Substitutions in a minibinder against triosephosphate isomerase

The target is triosephosphate isomerase from Nitratiruptor sp.

Target sequence: MILAANFKMNHTRASTKAYIERLNAYGKQTDIDIAVFPPATALDQYETFADIGAQNAYAAEHGSFTGEIGLQQLQEFGIETVLLGHSERRHIFYESQEMIARKFAFYKERGFTIYYCLGETLQTRKKGFEAIRELLQSQLEGIDTAYENFVIAYEPVWAIGTGVAAKPEEIEEVLAYLASLTDAPLLYGGSVKPANIKEVLSIPKCDGALIGTASWDVENFIKMIEIAKEMR

Starting binder: VKTTKEQFEELMDRLSEAYRESEDDDAIDEMQDILKKLDFRKANGQTGSIPEDLYNRIMKALS

Structure prediction before any mutation:
């Protein structure tokens, strides 16, 4: 079971430290793996059981890439986890599948754990599951789905930050398809919160959740960890 | 525009249904933007009012 907190552009160095200290005080739970993705300005070498990852990183060790972070900065913090292909990168920042695949190959070669995001727009969903499958295949172009440190997060764009979660049958259909392509753990993301996480985690082939807004308050995130623990 | 928590949540529910059912790509994008703003406000406990411009956008989307 994987529960991952995506801070997006939220928290500071001080509040991230406080968040992680609160998680440490709560303690690691058996068979529940925790990941936290702080903003770049709050990356640090934390003493924690949680896996700390970068929300994005450029496909280079260092160089003339003003504004970016790369492998050298991540290695300084002992960070070996990265989130790639998030819908906000694809749709707000216009990252092409070619660029995302270059990032994937670069960080795979260095043994990173990769949380890889994909998902369809509502417009694509209205065209039917065949259109969804074709889109997801295009979002896997250049991605080695046999990579052993690989986690897939299915986040339908229409569910991200809208308060509208996908229905269990919609999630199950997509996760079943993805499970036919890879043995990687499969997460659902998109308006996951304490009220719905039990239903989400009960879906066949669902191995966890990637949680945005509801995870920014550490007490909400802990509540969701407790719900996952009780489902054993 | 003042709301109760229940009125705020009912507007979100109505908008969510219209969003899922819409056949108009421009309406989908508009409702997505509105829902993101409402969800953010709900997450911050700001369910006692809706800014007038946002309320007008909601009522237009639901009309």
């Amino acid at each position: 079971m994987i529960l991952a907190a995506n801070f997006k552009m939220n928290h500071t160095r001080a509040s991230t430290k406080a968040y992680i200290e609160r998680l440490n005080a709560y303690g690691k739970q058996t068979d529940i793996d925790i990941a936290v993705f702080p903003p770049a300005t709050a990356l640090d070498q934390y003493e924690t059981f949680a896996d700390i990852g970068a929300q994005n990183a450029y496909a280079a060790e260092h160089g003339s890439f003003t504004g970016e972070i790369g492998l050298q900065q991540l290695q300084e913090f002992g960070i070996e986890t990265v989130l790639l292909g998030h819908s906000e990168r694809r749709h707000i920042f216009y990252e092409s599948q070619e660029m995302i695949a270059r990032k994937f190959a670069f960080y795979k070669e260095r043994g990173f754990t990769i949380y890889y995001c994909l998902g369809e727009t509502l417009q694509t969903r209205k065209k039917g599951f065949e259109a969804i499958r074709e889109l997801l295949q295009s979002q896997l172009e250049g991605i080695d789905t046999a990579y052993e440190n690989f986690v897939i997060a299915y986040e339908p764009v229409w569910a991200i930050g809208t308060g509208v979660a996908a229905k269990p049958e919609e999630i199950e259909e997509v996760l079943a398809y993805l499970a036919s392509l890879t043995d990687a753990p499969l997460l659902y993301g998109g308006s996951v919160k304490p009220a719905n996480i039990k239903e989400v985690l009960s879906i066949p082939k669902c191995d966890g959740a990637l949680i945005g807004t509801a995870s920014w308050d550490v007490e909400n995130f802990i509540k969701m960890i407790e719900i996952a623990k009780e489902m054993r | 525009v003042k709301t109760t928590k229940e009125q705020f949540e009912e507007l979100m529910d109505r908008l969510s249904e219209a969003y899922r059912e819409s056949e108009d790509d421009d309406a989908i994008d508009e409702m997505q933007d509105i829902l993101k703003k409402l969800d953010f406000r709900k997450a911050n406990g700001q369910t006692g009012s809706i800014p007038e411009d946002l309320y007008n956008r909601i009522m237009k989307a639901l009309s």

All structures and outcomes here are computed predictions, and none has been tested at the bench.

Design 1. R20M/Q32N replaces the binder's R20, which lies against target W158 and V164, forms a salt bridge with E170 and has a backbone hydrogen bond to K126. Binder Q32 only grazes target V157 and T162. On the matter of this pair, predicted binding is essentially unaffected, and the starting binder remains the running best. M20 loses the salt bridge but adds packing against target L122, so nonpolar contact may compensate for the missing charge.

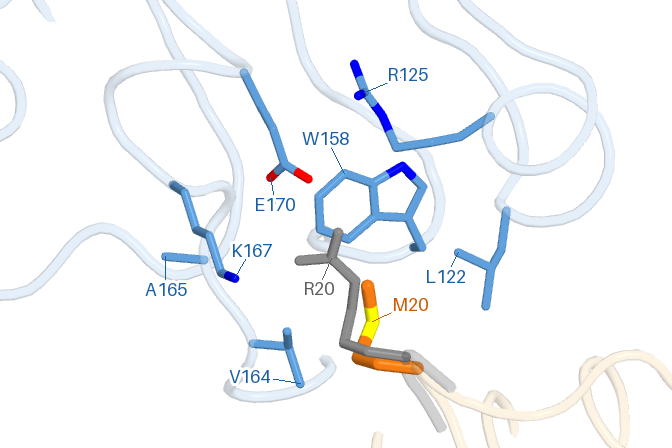
R20M, with the old side chain gray, the new one orange and target residues, including L122, W158 and E170, blue. Each close-up shows one of several predicted models, with close polar atoms joined by dashes; a bond that most other predictions lack is treated as absent in the text.

Design 2. S16A/R20Y/Q32I/F40E changes the same two binder positions, along with S16, which brushes target V164, and F40, which rests on target W216. Here is the call: predicted binding is sharply down. The binder cannot be placed with confidence, so there are no contacts to show which substitution is responsible.

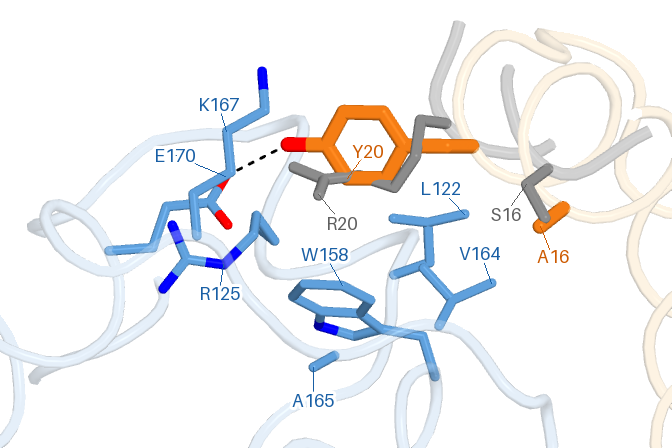
R20Y and S16A, with target W158, V164 and E170.

Design 3. Y19M/R20Y changes neighbors on the binder's first helix. Y19 contacts target L122, W158 and V164 and hydrogen-bonds to the W158 backbone, while R20 pairs with target E170. My read is a probable gain in affinity, and this becomes the running best. M19 keeps target L122 and W158. Y20 packs against both and against target K167, and hydrogen-bonds to W158 and E170. Tyrosine plausibly suits this mixed surface by offering both a ring and a hydroxyl, though the flexible methionine may share the credit.

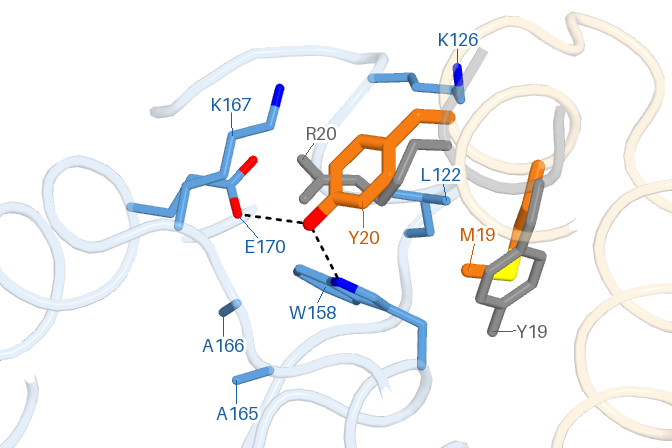
R20Y and Y19M, with target L122, W158, K167 and E170.

Design 4. M19N/Y20F/S22E/Q32I alters that new pair, plus binder S22, whose backbone bonds to target K126, and Q32, now against target V157 and W158. Following these substitutions, the complex is predicted to be far less stable. No reliable pose emerges. Losing both the nonpolar side chain at 19 and the hydroxyl at 20 could be costly, but neither change is isolated.

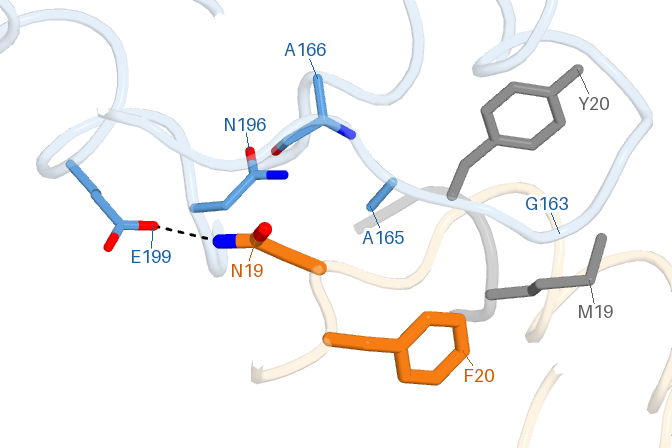
Y20F and M19N, with the old binder overlaid on the new pose and target A165, N196 and E199 drawn.

Design 5. Q32L alone replaces the binder glutamine lying against target V157 and W158. Here modelled binding suffers. L32 keeps only W158, and binder D39 loses its contact with target G163. Leucine's shape may fit poorly, and making this position greasier is evidently not enough.

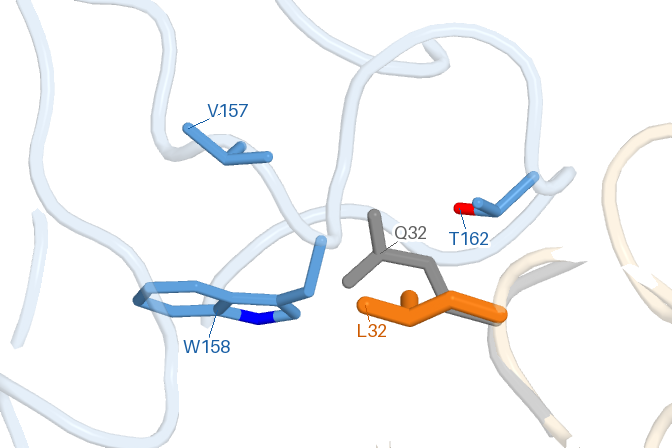
Q32L, with target V157, W158 and T162.

Design 6. D25Y/L35H changes the binder's second helix, where D25 touches target Q123 and bonds to it through the backbone, and L35 covers target T162 and V164. The call for this pair is that expected binding is far down. The pose is too uncertain to interpret, though a bulky ring at 25 or a polar one at 35 could disturb the seating of the helix.

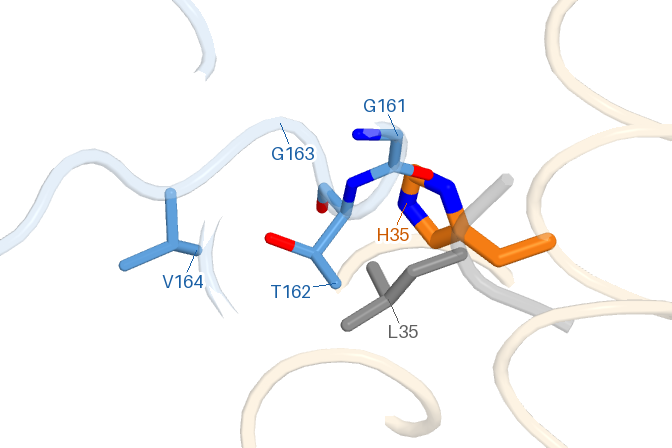
L35H, with target G161, T162, G163 and V164.

Design 7. In S16A/Y20R/D39N/F40E, the outgoing S16 touches target V164, Y20 bonds to target W158 and E170, D39 lies along target G161 to G163, and F40 meets target W216. My read is probably no real difference in affinity. R20 forms a salt bridge with target E170 but approaches the positive K167, and N39 gains a hydrogen bond to the target G161 backbone. A16 keeps its contact, while E40 finds no lasting partner. Gains and losses may cancel, and the ring at 40 looks dispensable in this combination.

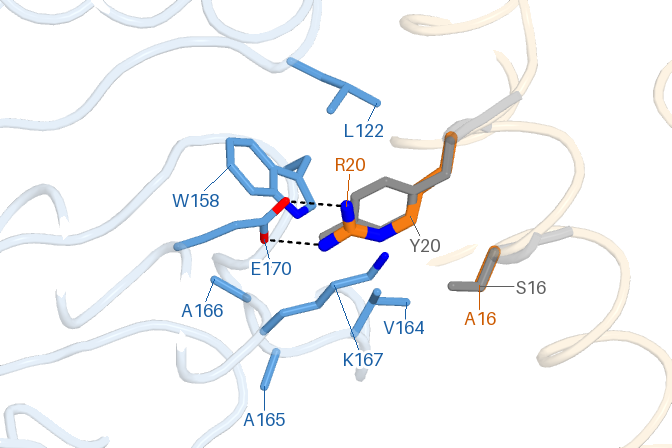
Y20R and S16A, with target V164, K167 and E170.

Design 8. M19F/Y20R/Q32M/K42E replaces three binder residues gathered around target W158, as well as K42, which sits near the like charge of target K193. Following these changes, the modelled complex is less stable. F19, R20 and M32 all still reach W158, and E42 makes no consistent contact. Binder S16 loses target V164, and binder D25 and I28 loosen their hold on target Q123, suggesting that the new side chains shift the helices.

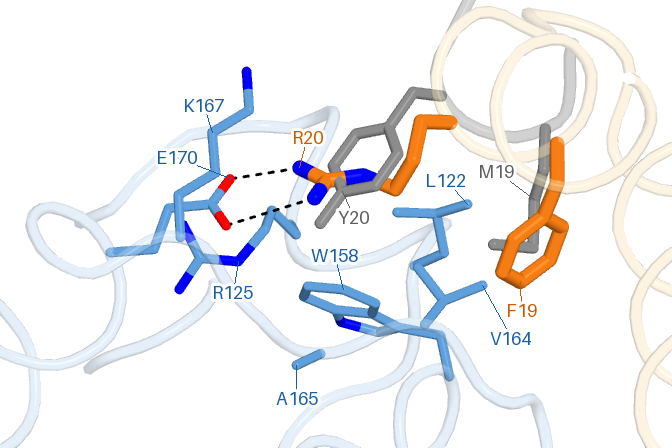
Y20R and M19F, with target L122, W158, V164 and E170.

Design 9. M12H/S16T/Y20R/S22A involves binder M12, which skims target T162, and S16, Y20 and S22, whose target partners include V164, W158 and K126, respectively. As for this set, predicted binding is about the same. H12 bonds to the target T162 backbone, perhaps offsetting the placement of R20 near target K167 and the loss of M19's contact with W158. T16 stays on target V164, and A22 retains the bond to K126, as expected of a backbone interaction.

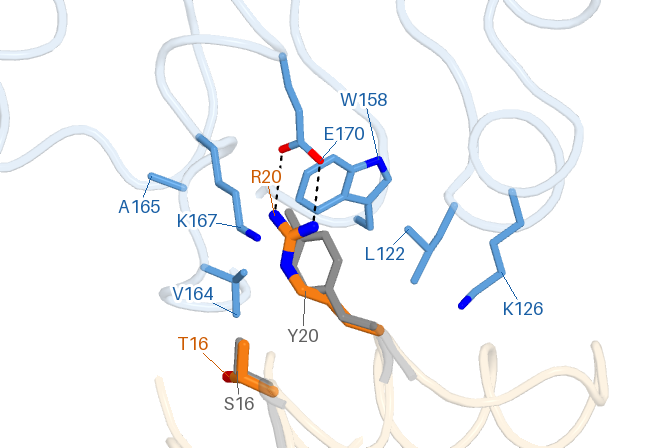
Y20R and S16T, with target W158, V164, K167 and E170.

Design 10. S16I/M19W/L35S/K36S enlarges binder S16, on target V164, and M19, on target L122 and W158, while shortening L35 and K36, both against target T162. Here is the call: computed binding is down by a wide margin. There is no trustworthy pose. Crowding on the first helix and lost packing on the second are both possible causes.

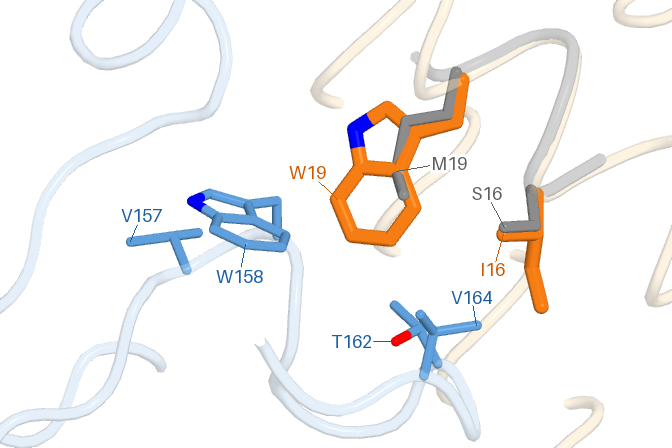
M19W and S16I, with the old binder overlaid on the new pose and target W158, T162 and V164 drawn.

Design 11. S16V/M19I/D25S/I28S changes the same S16 and M19, together with binder D25, on target Q123, and I28, nestled against target L122, Q123 and K126. My read is probably a large loss in affinity. The binder finds no well-defined position. I suspect serine cannot replace the nonpolar bulk of I28, but the other substitutions could matter as much.

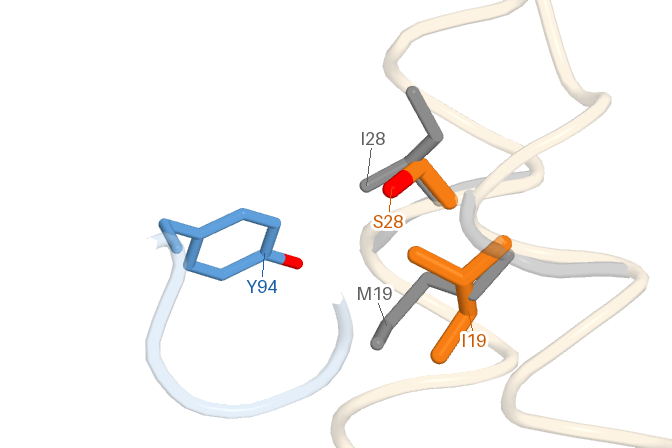
I28S and M19I, with the old binder overlaid on the new pose and target Y94 drawn.

Design 12. M19F/Y20R/K36Y/D39N replaces the binder pair on target L122 and W158, plus K36 and D39, which both touch target T162. With these in place, the complex is predicted to be less stable. R20 pairs with target E170, Y36 contacts G161 and N39 bonds to that glycine's backbone, but binder S16, I28 and Q32 each lose packing. F19 keeps methionine's partners, yet both designs containing it fall behind, hinting that its rigid ring is harder to accommodate.

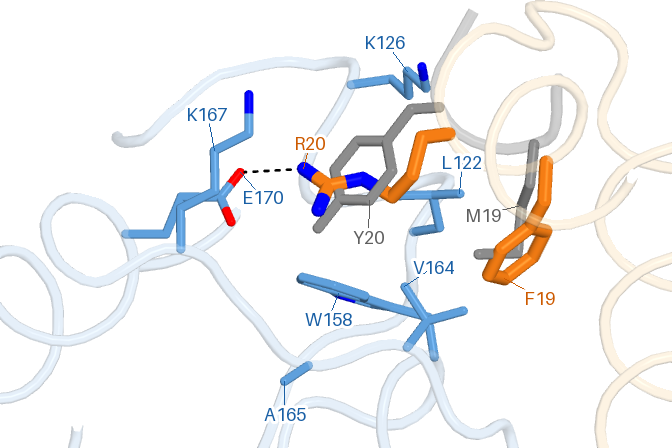
Y20R and M19F, with target L122, K126, W158 and E170.

Design 13. Y20R/S22A/D39N/A43V revisits binder Y20, S22 and D39, beside target W158, K126 and G161, respectively, and adds A43, which hardly reaches target T213. On the matter of this combination, expected binding is little affected. V43 now packs against T213, N39 bonds to G161, and A22 keeps its backbone bond. R20 pairs with target E170 but lacks the tyrosine's packing, which may cancel any gains.

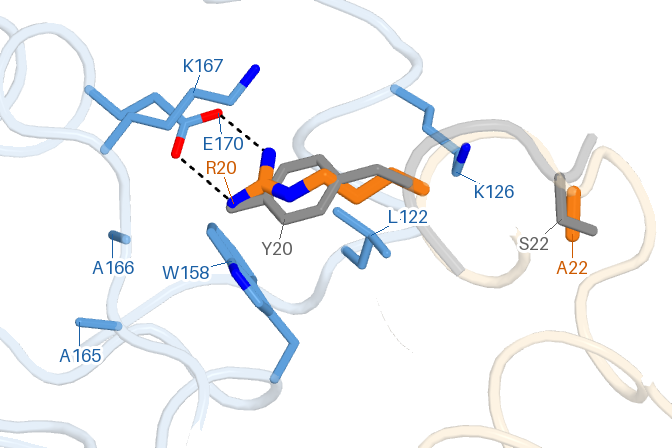
Y20R and S22A, with target K126, W158, K167 and E170.

Design 14. D39N by itself changes the binder aspartate lying along target G161, T162 and G163. The call is that predicted binding is slightly up, and N39 joins M19 and Y20 in the running best. It keeps those contacts and adds a hydrogen bond to the G161 backbone. The likely reason is that an amide can donate to a backbone carbonyl, which a charged carboxylate cannot.

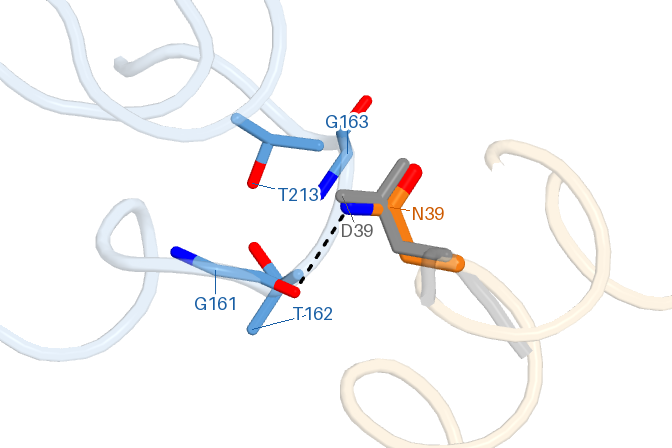
D39N, with target G161, T162, G163 and T213.

Design 15. Y20W replaces the binder tyrosine that contacts target L122, W158, K167 and E170 and hydrogen-bonds to W158 and E170. My read here is a probable steep loss in affinity. W20 packs against target L122, R125 and W158 but makes neither side-chain hydrogen bond. Binder M19 loses W158, and S16 and L35 lose target V164. The larger ring seems to forfeit the hydroxyl's bonds while displacing its neighbors.

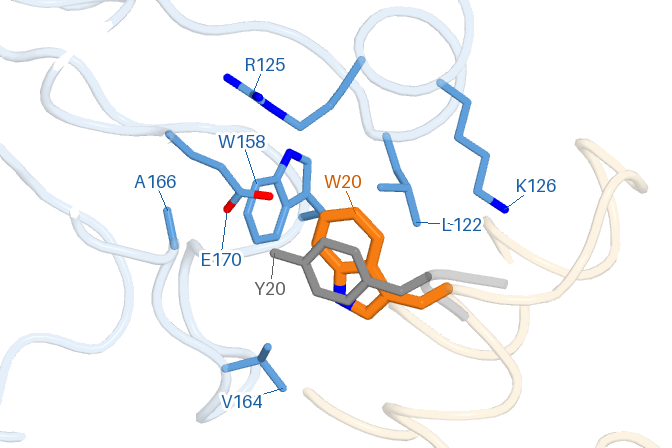
Y20W, with target L122, R125, W158 and E170.

Design 16. D13E/Y20R changes binder D13, which has no regular target partner, and the same tyrosine bridging target W158 and E170. Following this pair, the computed complex is less stable. E13 remains out of contact. R20 gains the E170 salt bridge but sits near target K167, and binder M19 and L35 lose some packing. Arginine is the likelier culprit, and its cost may have been masked by accompanying substitutions in designs 7, 9 and 13.

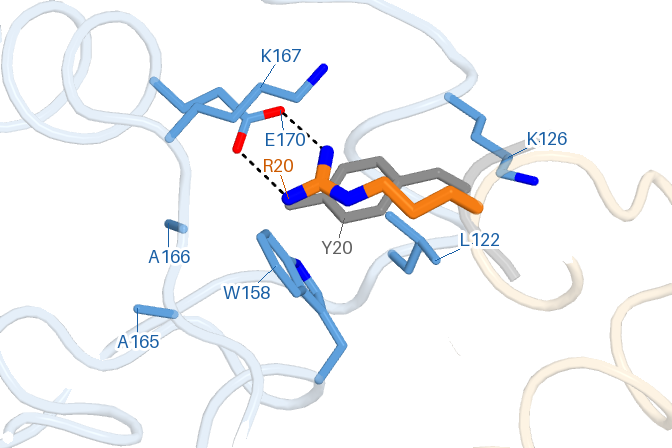
Y20R, with target W158, K167 and E170.

Design 17. T3V/S16A/D26A/Q32I changes binder T3 and D26, neither in steady contact, along with S16, on target V164, and Q32, on target W158. For this set, predicted binding improves, and all four substitutions enter the running best. A16 and I32 keep the same partners, and V3 and A26 gain none, so the contacts do not explain the result. Alanine may stabilize the helices, and isoleucine may fit W158 better than leucine does, but no substitution can be credited alone.

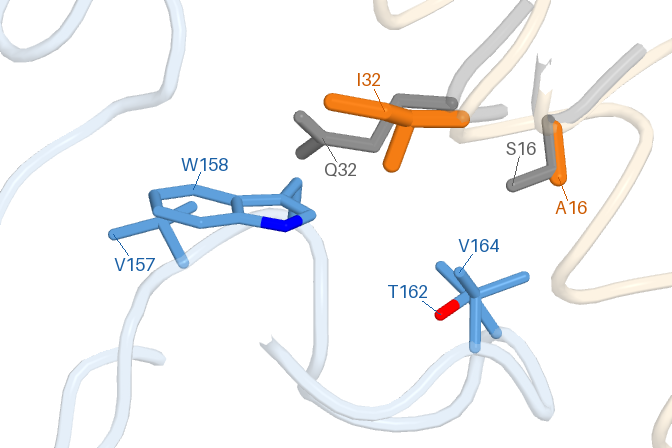
Q32I and S16A, with target V157, W158, T162 and V164.

The best overall is design 17, carrying T3V/S16A/Y19M/R20Y/D26A/Q32I/D39N. It is predicted to bind far better than the starting binder, with moderate confidence in the modelled interface.

Final binder: VKVTKEQFEELMDRLAEAMYESEDDAAIDEMIDILKKLNFRKANGQTGSIPEDLYNRIMKALS

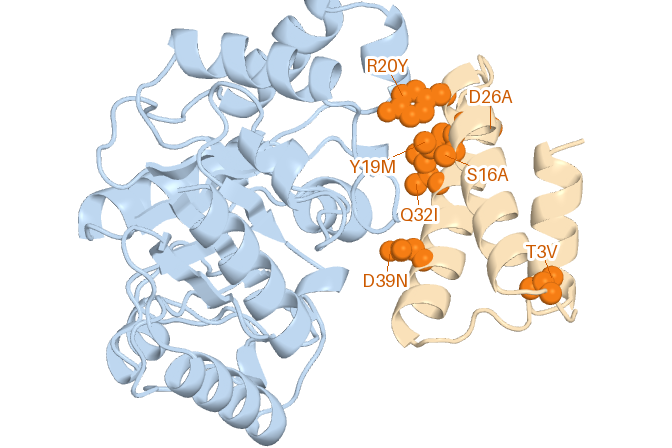
The whole final complex, with the target pale blue, the binder pale orange and side chains that differ from the start as orange spheres.

The predictions favor a binder that gathers around target L122 and W158, with methionine at 19 and, above all, tyrosine at 20, which combines packing with hydrogen bonds to target W158 and E170. Alanine at 16 against target V164 and isoleucine at 32 against W158 belong to the best combination, though their separate contributions are unknown. Along the target's G161 to V164 loop, asparagine at 39 offers a small predicted advantage, probably as a hydrogen-bond donor.

The favored designs also keep nonpolar I28 against the target helix bearing L122, Q123 and K126, D25 and D29 beside Q123, and nonpolar L35 on target T162 and V164, although none of these binder residues is varied alone. The predictions argue most directly against tryptophan at 20 and leucine at 32. More tentatively, they discourage arginine at 20, phenylalanine or tryptophan at 19, and polar replacements at 28 or 35.